Biochemist: The target is the probable acyl carrier protein PigG, from bacteria.

Its sequence is: MLESKLINHIATQFLDGEKDGLDSQTPLFELNIVDSAAIFDLVDFLRQESKVSIGMQEIHPANFATVQSMVALVQRLKAHPEQGGAA

The starting minibinder is: MNDKERKELLLYLEIEILLIKGKKAIKNGDGKAEKYLKEFEKLVKEYPEEAKEYFEELMEFLKR

Backbone model:
Amino acid sequence: MLESKLINHIATQFLDGEKDGLDSQTPLFELNIVDSAAIFDLVDFLRQESKVSIGMQEIHPANFATVQSMVALVQRLKAHPEQGGAA
Amino acid sequence: MNDKERKELLLYLEIEILLIKGKKAIKNGDGKAEKYLKEFEKLVKEYPEEAKEYFEELMEFLKR
């Protein structure tokens, strides 16, 4: 559910709506789909869609390298809300 | 977050992303490794305190 919403969001924002070749394991930085500035867009999207608190300590590339990484981040923060910190 | 924290975060995100791209290009043996090394050297010249250790990590990876 979040996975497909993330794929759609990334295709819309960064790939002109094209989803061919984009899946949960696609390496977003290596293929130049997402850059450093795009991480802030993704953080805002994840906060809005999943209602999780995402603090500065979570904003690093490993968490945003793939759609799968972002899904795992959200799952962890839902299971451990204290790790999200004040945002 | 304040403007200073945002600018610093963006710098480290850029450095770390270049490290990811550089390591992948070296591993794959494609022609992009030189491009990322040049981009990284530019960052080290501009932000030596922030980027130098990451560049050293990339250079150690290259030696493998």
């Amino acid at each position: 559910m979040l996975e497909s919403k993330l794929i759609n969001h990334i295709a819309t924002q960064f790939l002109d709506g094209e989803k061919d070749g984009l899946d949960s394991q696609t390496p977003l930085f290596e293929l130049n789909i997402v850059d450093s500035a795009a991480i802030f867009d993704l953080v805002d999207f994840l906060r809005q869609e999943s209602k999780v608190s995402i603090g500065m300590q979570e904003i690093h590339p490993a968490n945003f390298a793939t759609v799968q990484s972002m899904v795992a981040l959200v799952q962890r923060l839902k299971a451990h809300p204290e790790q999200g910190g004040a945002a | 977050m304040n403007d200073k924290e945002r600018k610093e975060l963006l710098l480290y995100l850029e450095i770390e992303i270049l490290l990811i791209k550089g390591k992948k290009a070296i591993k794959n043996g494609d022609g992009k490794a030189e491009k990322y090394l040049k981009e990284f050297e530019k960052l080290v010249k501009e932000y030596p305190e922030e980027a130098k250790e990451y560049f050293e990590e990339l250079m150690e990876f290259l030696k493998r």

Structural biologist: Every structure and binding outcome we discuss is computed rather than measured.

Biochemist: The starting design is our template. E50H changes binder Glu50, in helix 3, which has no lasting contact with PigG. What is the consequence for binding?

Structural biologist: Predicted binding is reduced, so the template stays. His50 makes no lasting contact either, and binder Ile20 loses its contact with target Glu30. The contacts don't explain this indirect effect.

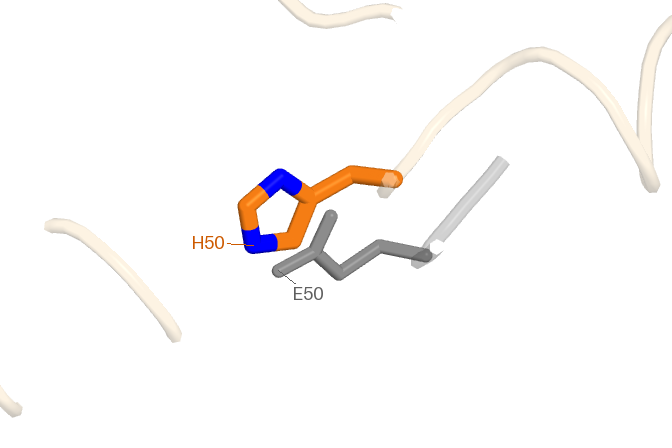
E50H, with no target residue near enough to draw; close-ups show old side chains in gray, new ones in orange and target residues in blue. Here and below, any dashes link polar atoms that lie close in one sampled model; some don't hold up in repeat predictions, and the text doesn't count them.

Biochemist: Y36N replaces binder Tyr36, in helix 2, which grazes target Asn32. How does it compare with the template?

Structural biologist: It is predicted to bind far more weakly, with no reliable placement on PigG. So faint a contact hardly explains that; perhaps the aromatic ring supports the binder's own fold.

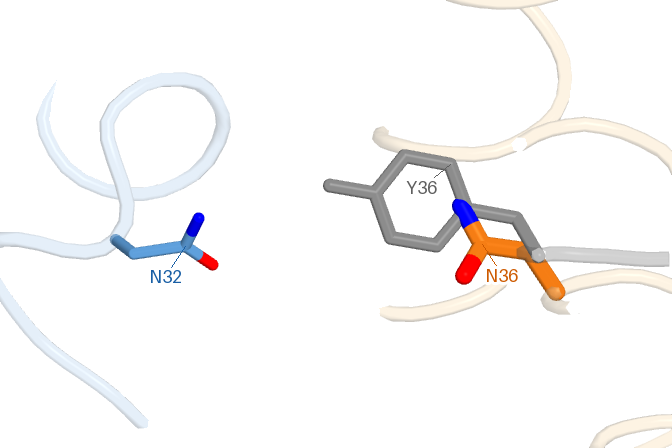
Y36N beside target Asn32.

Biochemist: M1P changes binder Met1, in the opening loop, which rests against target Met56. Stronger or weaker?

Structural biologist: Weaker, by prediction. Pro1 only brushes Met56, probably because its short, rigid ring lacks methionine's reach. Binder Ile17 gains contact with target Asp35, but that doesn't compensate.

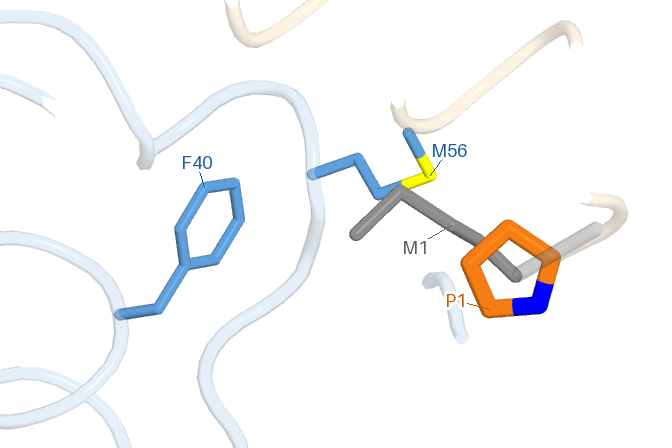
M1P with target Phe40 and Met56.

Biochemist: This round combines M1Y, E16L and I17V. Binder Met1 meets target Met56; in helix 1, Glu16 meets target Pro61, and Ile17 meets target Phe29, Ser36 and Pro61. What happens to binding?

Structural biologist: Predicted binding is greatly reduced, and no convincing complex emerges. Reshaping these side chains together may spoil the fit, but no single swap can be blamed.

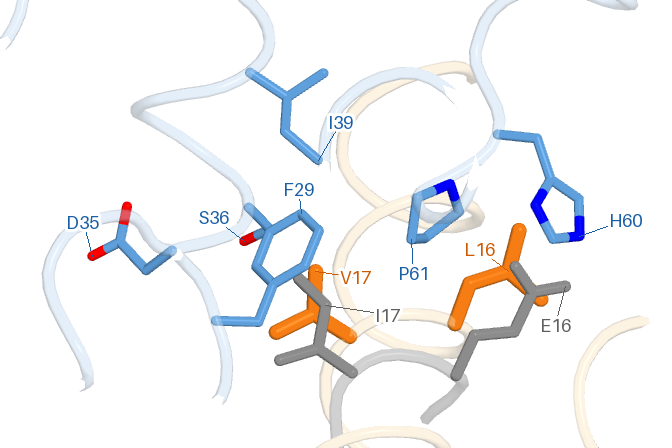
I17V and E16L with target Phe29, Asp35, Ser36, Ile39, His60 and Pro61.

Biochemist: E5F, E16I and K24R all lie in helix 1. Binder Glu5 skims target Met56, while Glu16 and Lys24 lie against target Pro61 and Glu30, respectively. How does this variant compare?

Structural biologist: It is expected to bind much more weakly, and its position is uncertain. Trading glutamates for hydrophobic side chains may disturb the helix surface, though the effects can't be separated.

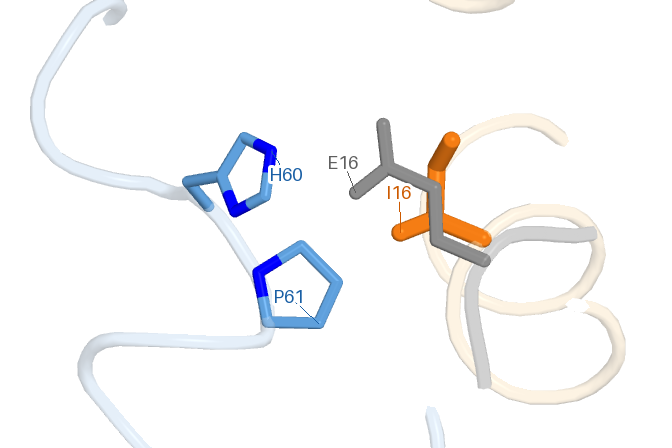
E16I with target His60 and Pro61.

Biochemist: R6K changes binder Arg6, in helix 1, which leans on target Phe40. Stronger or weaker?

Structural biologist: Neither: it is predicted to be about on par, so the template keeps arginine. Lys6 still meets Phe40, suggesting that either long, positively charged side chain can lie against the ring.

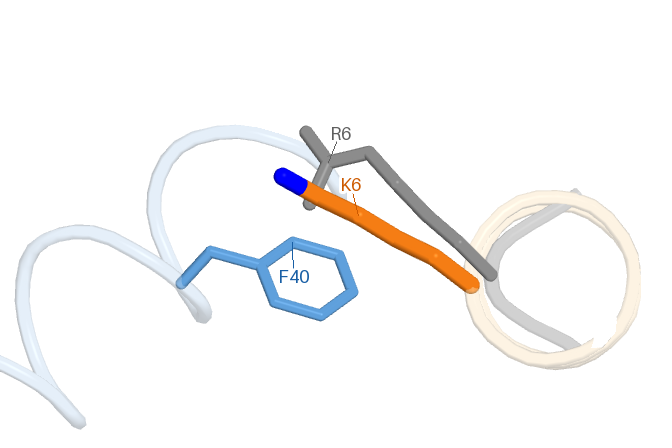
R6K beside target Phe40.

Biochemist: I20K replaces binder Ile20, in helix 1, which touches target Glu30. What is the effect?

Structural biologist: Sharply reduced binding in the prediction, with no dependable bound arrangement. Although lysine could pair with glutamate, isoleucine's compact hydrophobic bulk may matter more here.

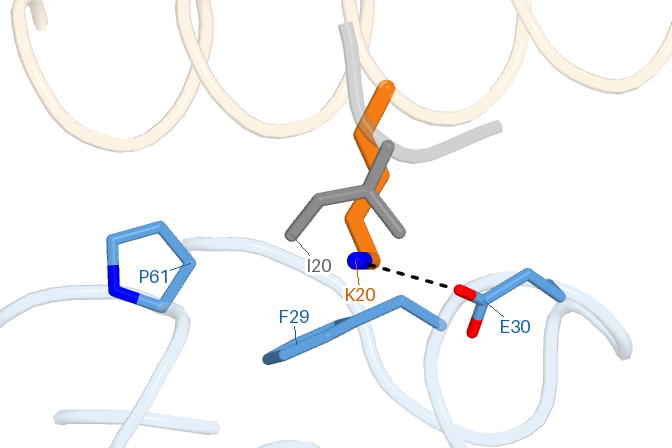
I20K with target Phe29, Glu30 and Pro61.

Biochemist: L9Y, E16Y and I17Y put tyrosines along helix 1. Binder Leu9 contacts target Phe40 and Ile59; Glu16 and Ile17 share target Pro61, with Ile17 also reaching Phe29 and Ser36. How does this compare?

Structural biologist: It is modelled as binding far more weakly, without a trustworthy docking position. The rings plausibly crowd the interface, though their individual shares are unknown.

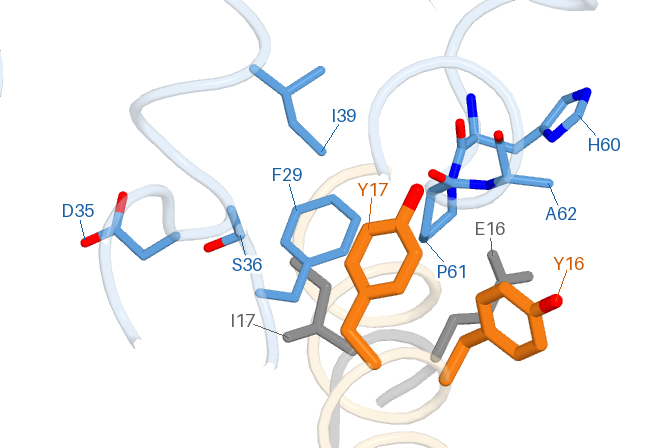
I17Y and E16Y, overlaid on the earlier design's pose, with target Phe29, Asp35, Ser36, Ile39, His60, Pro61 and Ala62.

Biochemist: Take K24R alone, where binder Lys24 rests on target Glu30. Stronger or weaker?

Structural biologist: Weaker, as computed, even though Arg24 keeps that contact and adds a salt bridge to Glu30. The contacts don't explain the loss; perhaps restraining and partly dehydrating the larger side chain costs more than the pairing returns.

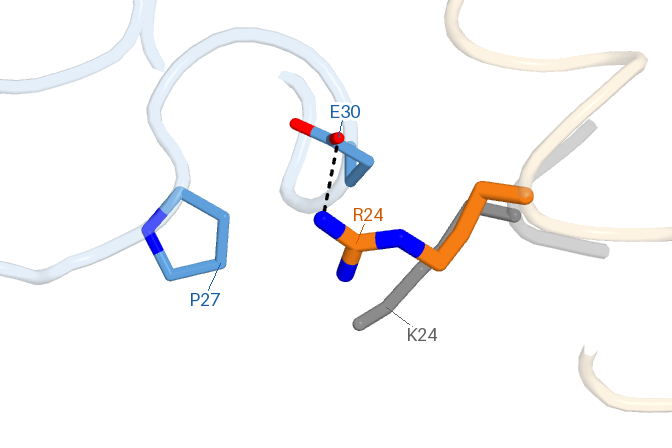
K24R with target Pro27 and Glu30.

Biochemist: K21L replaces binder Lys21, in helix 1, which lies along target Phe29 and hydrogen-bonds to target Asn32. What does that do?

Structural biologist: Predicted binding falls steeply, and the binder has no well-defined seat. Leucine's side chain cannot form that hydrogen bond, so the swap probably removes a polar anchor.

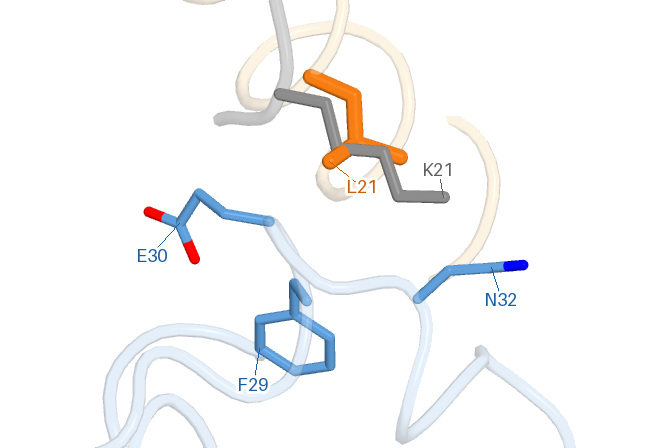
K21L with target Phe29, Glu30 and Asn32.

Biochemist: I17F changes binder Ile17, nestled among target Phe29, Ser36 and Pro61. How does it bind relative to the template?

Structural biologist: Much more weakly, according to the prediction, with no credible complex. The rigid ring is probably too large for the space isoleucine fills.

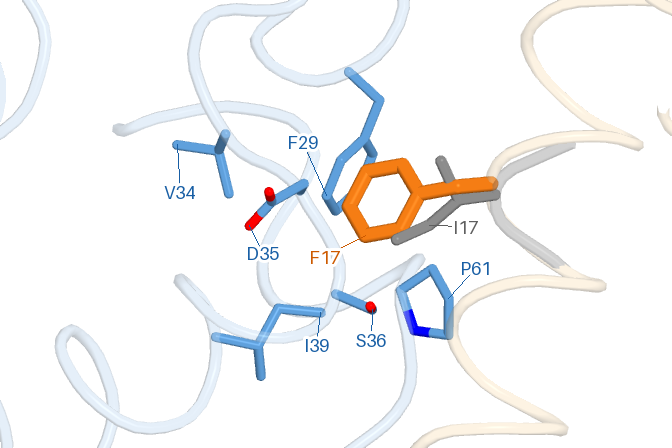
I17F, overlaid on the earlier design's pose, with target Phe29, Val34, Asp35, Ser36, Ile39 and Pro61.

Biochemist: L10K changes binder Leu10, in helix 1, which touches target Ser36 and Phe40. Stronger or weaker?

Structural biologist: Stronger, by prediction, so this becomes the template. Lys10 keeps Phe40 and meets target Ala37 instead of Ser36, while binder Ile17 gains target Asp35. Lysine may suit this spot because its hydrocarbon stem can cover the ring while its charged tip stays in polar surroundings.

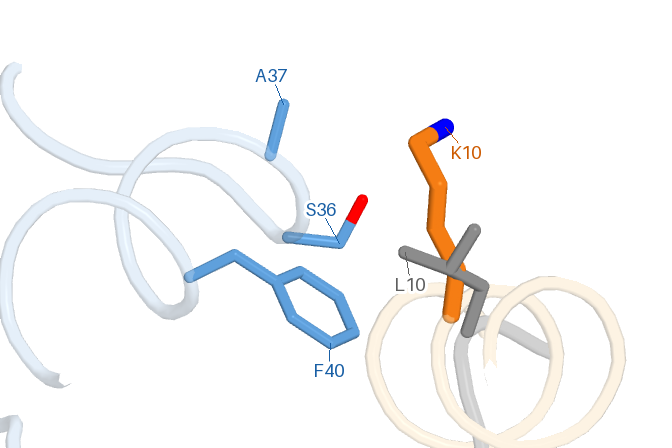
L10K with target Ser36, Ala37 and Phe40.

Biochemist: Y12Q and E14D in helix 1 come with L37I in helix 2. Binder Glu14 grazes target Ser36, while binder Tyr12 and Leu37 have no persistent target contact. What is the consequence?

Structural biologist: Predicted binding is enhanced, and all three enter the template. Gln12 and Ile37 stay off the interface. Asp14 hydrogen-bonds to Ser36, as does binder Lys10, which leaves target Ala37. The shorter aspartate may position its carboxylate better, but this round cannot credit any one swap.

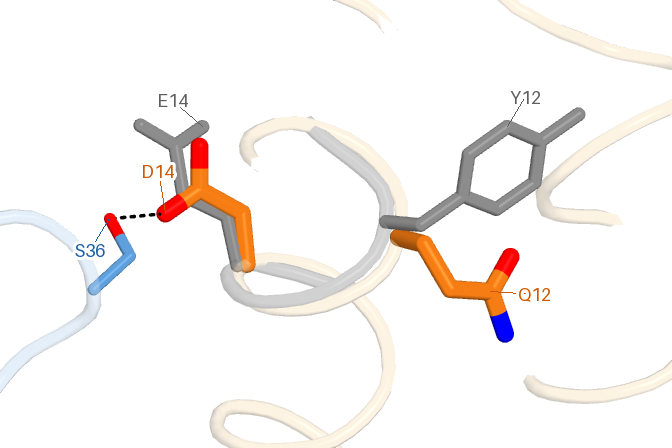
E14D and Y12Q with target Ser36.

Biochemist: Consider I17V alone. In this template, binder Ile17 contacts target Phe29, Asp35 and Ser36. How does it compare?

Structural biologist: It is predicted to bind more weakly, so isoleucine stays. Val17 keeps Phe29 and Ser36 but exchanges Asp35 for target Pro61, which binder Ile20 also gains. Binder Lys10 loses its hydrogen bond to Ser36 and returns to target Ala37, and binder Leu13 loses Ser36 too. The smaller side chain may let the helix shift.

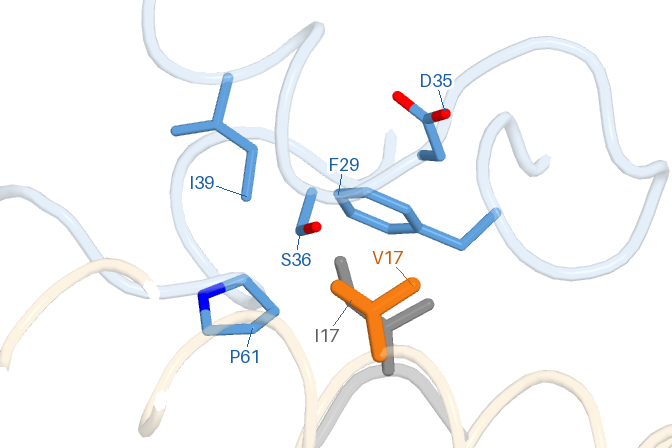
I17V with target Phe29, Asp35, Ser36, Ile39 and Pro61.

Biochemist: I17M replaces that same isoleucine against target Phe29, Asp35 and Ser36. Stronger or weaker?

Structural biologist: Far weaker, as modelled. Met17 keeps those partners and binder Met1 gains target Phe40, so the contacts don't account for it. With valine and phenylalanine also losing, isoleucine's particular size and branching seem to matter.

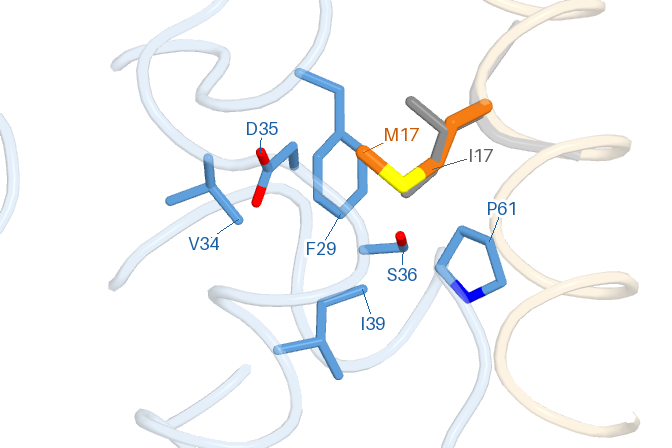
I17M with target Phe29, Val34, Asp35, Ser36, Ile39 and Pro61.

Biochemist: K24S shortens binder Lys24, which lies against target Glu30. What happens to binding?

Structural biologist: It is enhanced in the prediction, and the swap joins the template. Ser24 still touches Glu30, with no new bond to explain the gain. Given arginine's result, a small polar residue may fit here more easily than a long, charged one.

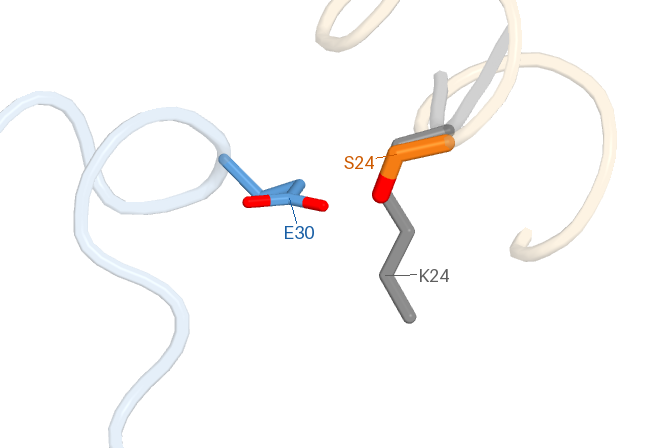
K24S beside target Glu30.

Biochemist: L9A, K10R and I20Y come together in helix 1. Binder Leu9 touches target Phe40 and Ile59, Lys10 touches Phe40 and hydrogen-bonds to target Ser36, and Ile20 meets target Phe29 and Glu30. How does this compare?

Structural biologist: It is predicted to bind far more weakly, so the template stands. Ala9 only skims Phe40. Arg10 keeps the hydrogen bond but trades Phe40 for target Ala37, and Tyr20 meets target Phe29, Pro61 and Ala65. Binder Ile17 gains target Ile39, and binder Ser24 hydrogen-bonds to Glu30. However, binder Met1, Arg6 and Leu13 lose target Met56, Phe40 and His60, respectively. The start of the helix seems to lift away, though no individual swap can be held responsible.

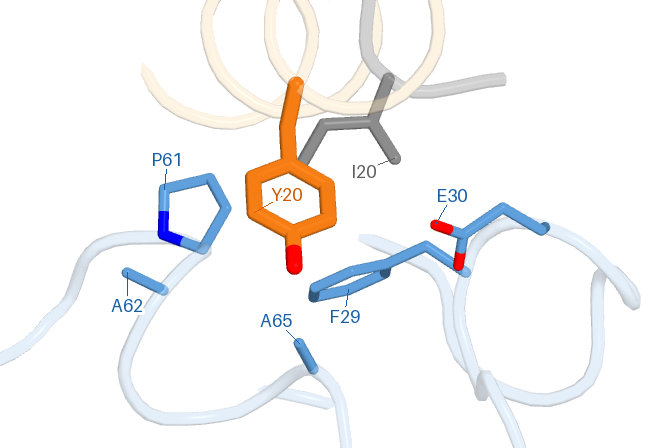
I20Y with target Phe29, Glu30, Pro61, Ala62 and Ala65.

Biochemist: Which design is best overall?

Structural biologist: The one carrying L10K, Y12Q, E14D, K24S and L37I. It is predicted to bind far better than the start, and its interface is modelled with confidence.

Its sequence is: MNDKERKELKLQLDIEILLIKGKSAIKNGDGKAEKYIKEFEKLVKEYPEEAKEYFEELMEFLKR

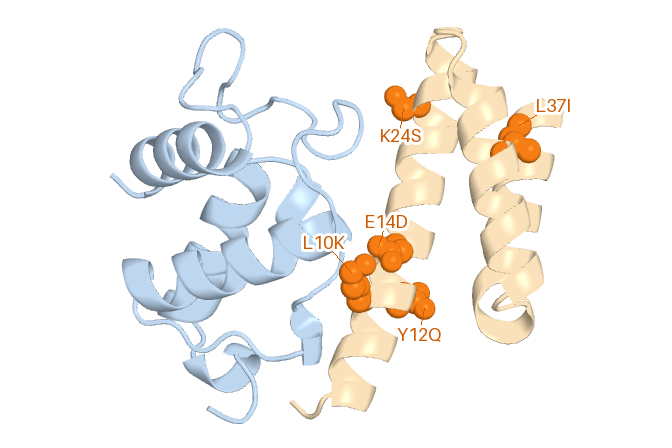
The whole final complex, with the target pale blue, the binder pale orange and side chains that differ from the start as orange spheres.

Biochemist: What does PigG want from a binder?

Structural biologist: The predictions favor an interface carried by helix 1, with branched hydrophobic side chains at its center. Binder Leu9 covers target Phe40 and Ile59. Binder Leu13, never swapped, spans target Ser36, Ile39, Phe40, Ile59, His60 and Pro61. Binder Ile17 fits among target Phe29, Asp35, Ser36 and Pro61, and binder Ile20 meets target Phe29 and Glu30.

Around that core, they favor long side chains, with binder Met1 reaching target Met56 and arginine or lysine at binder position 6 lying on target Phe40. Polar partners complete the fit: binder Lys10 and Asp14 hydrogen-bond to target Ser36, binder Lys21 and Tyr36 hydrogen-bond to target Asn32, and the binder's small Ser24 sits beside target Glu30.

They argue against replacing binder Ile17, or placing proline at position 1, lysine at 20, leucine at 21, arginine at 24, asparagine at 36 or histidine at 50. Binder Glu16, against target Pro61, is prudent to keep, although its replacements appear only in combinations. Side chains that fit and preserve the hydrogen bonds seem to count for more than added bulk or an extra salt bridge.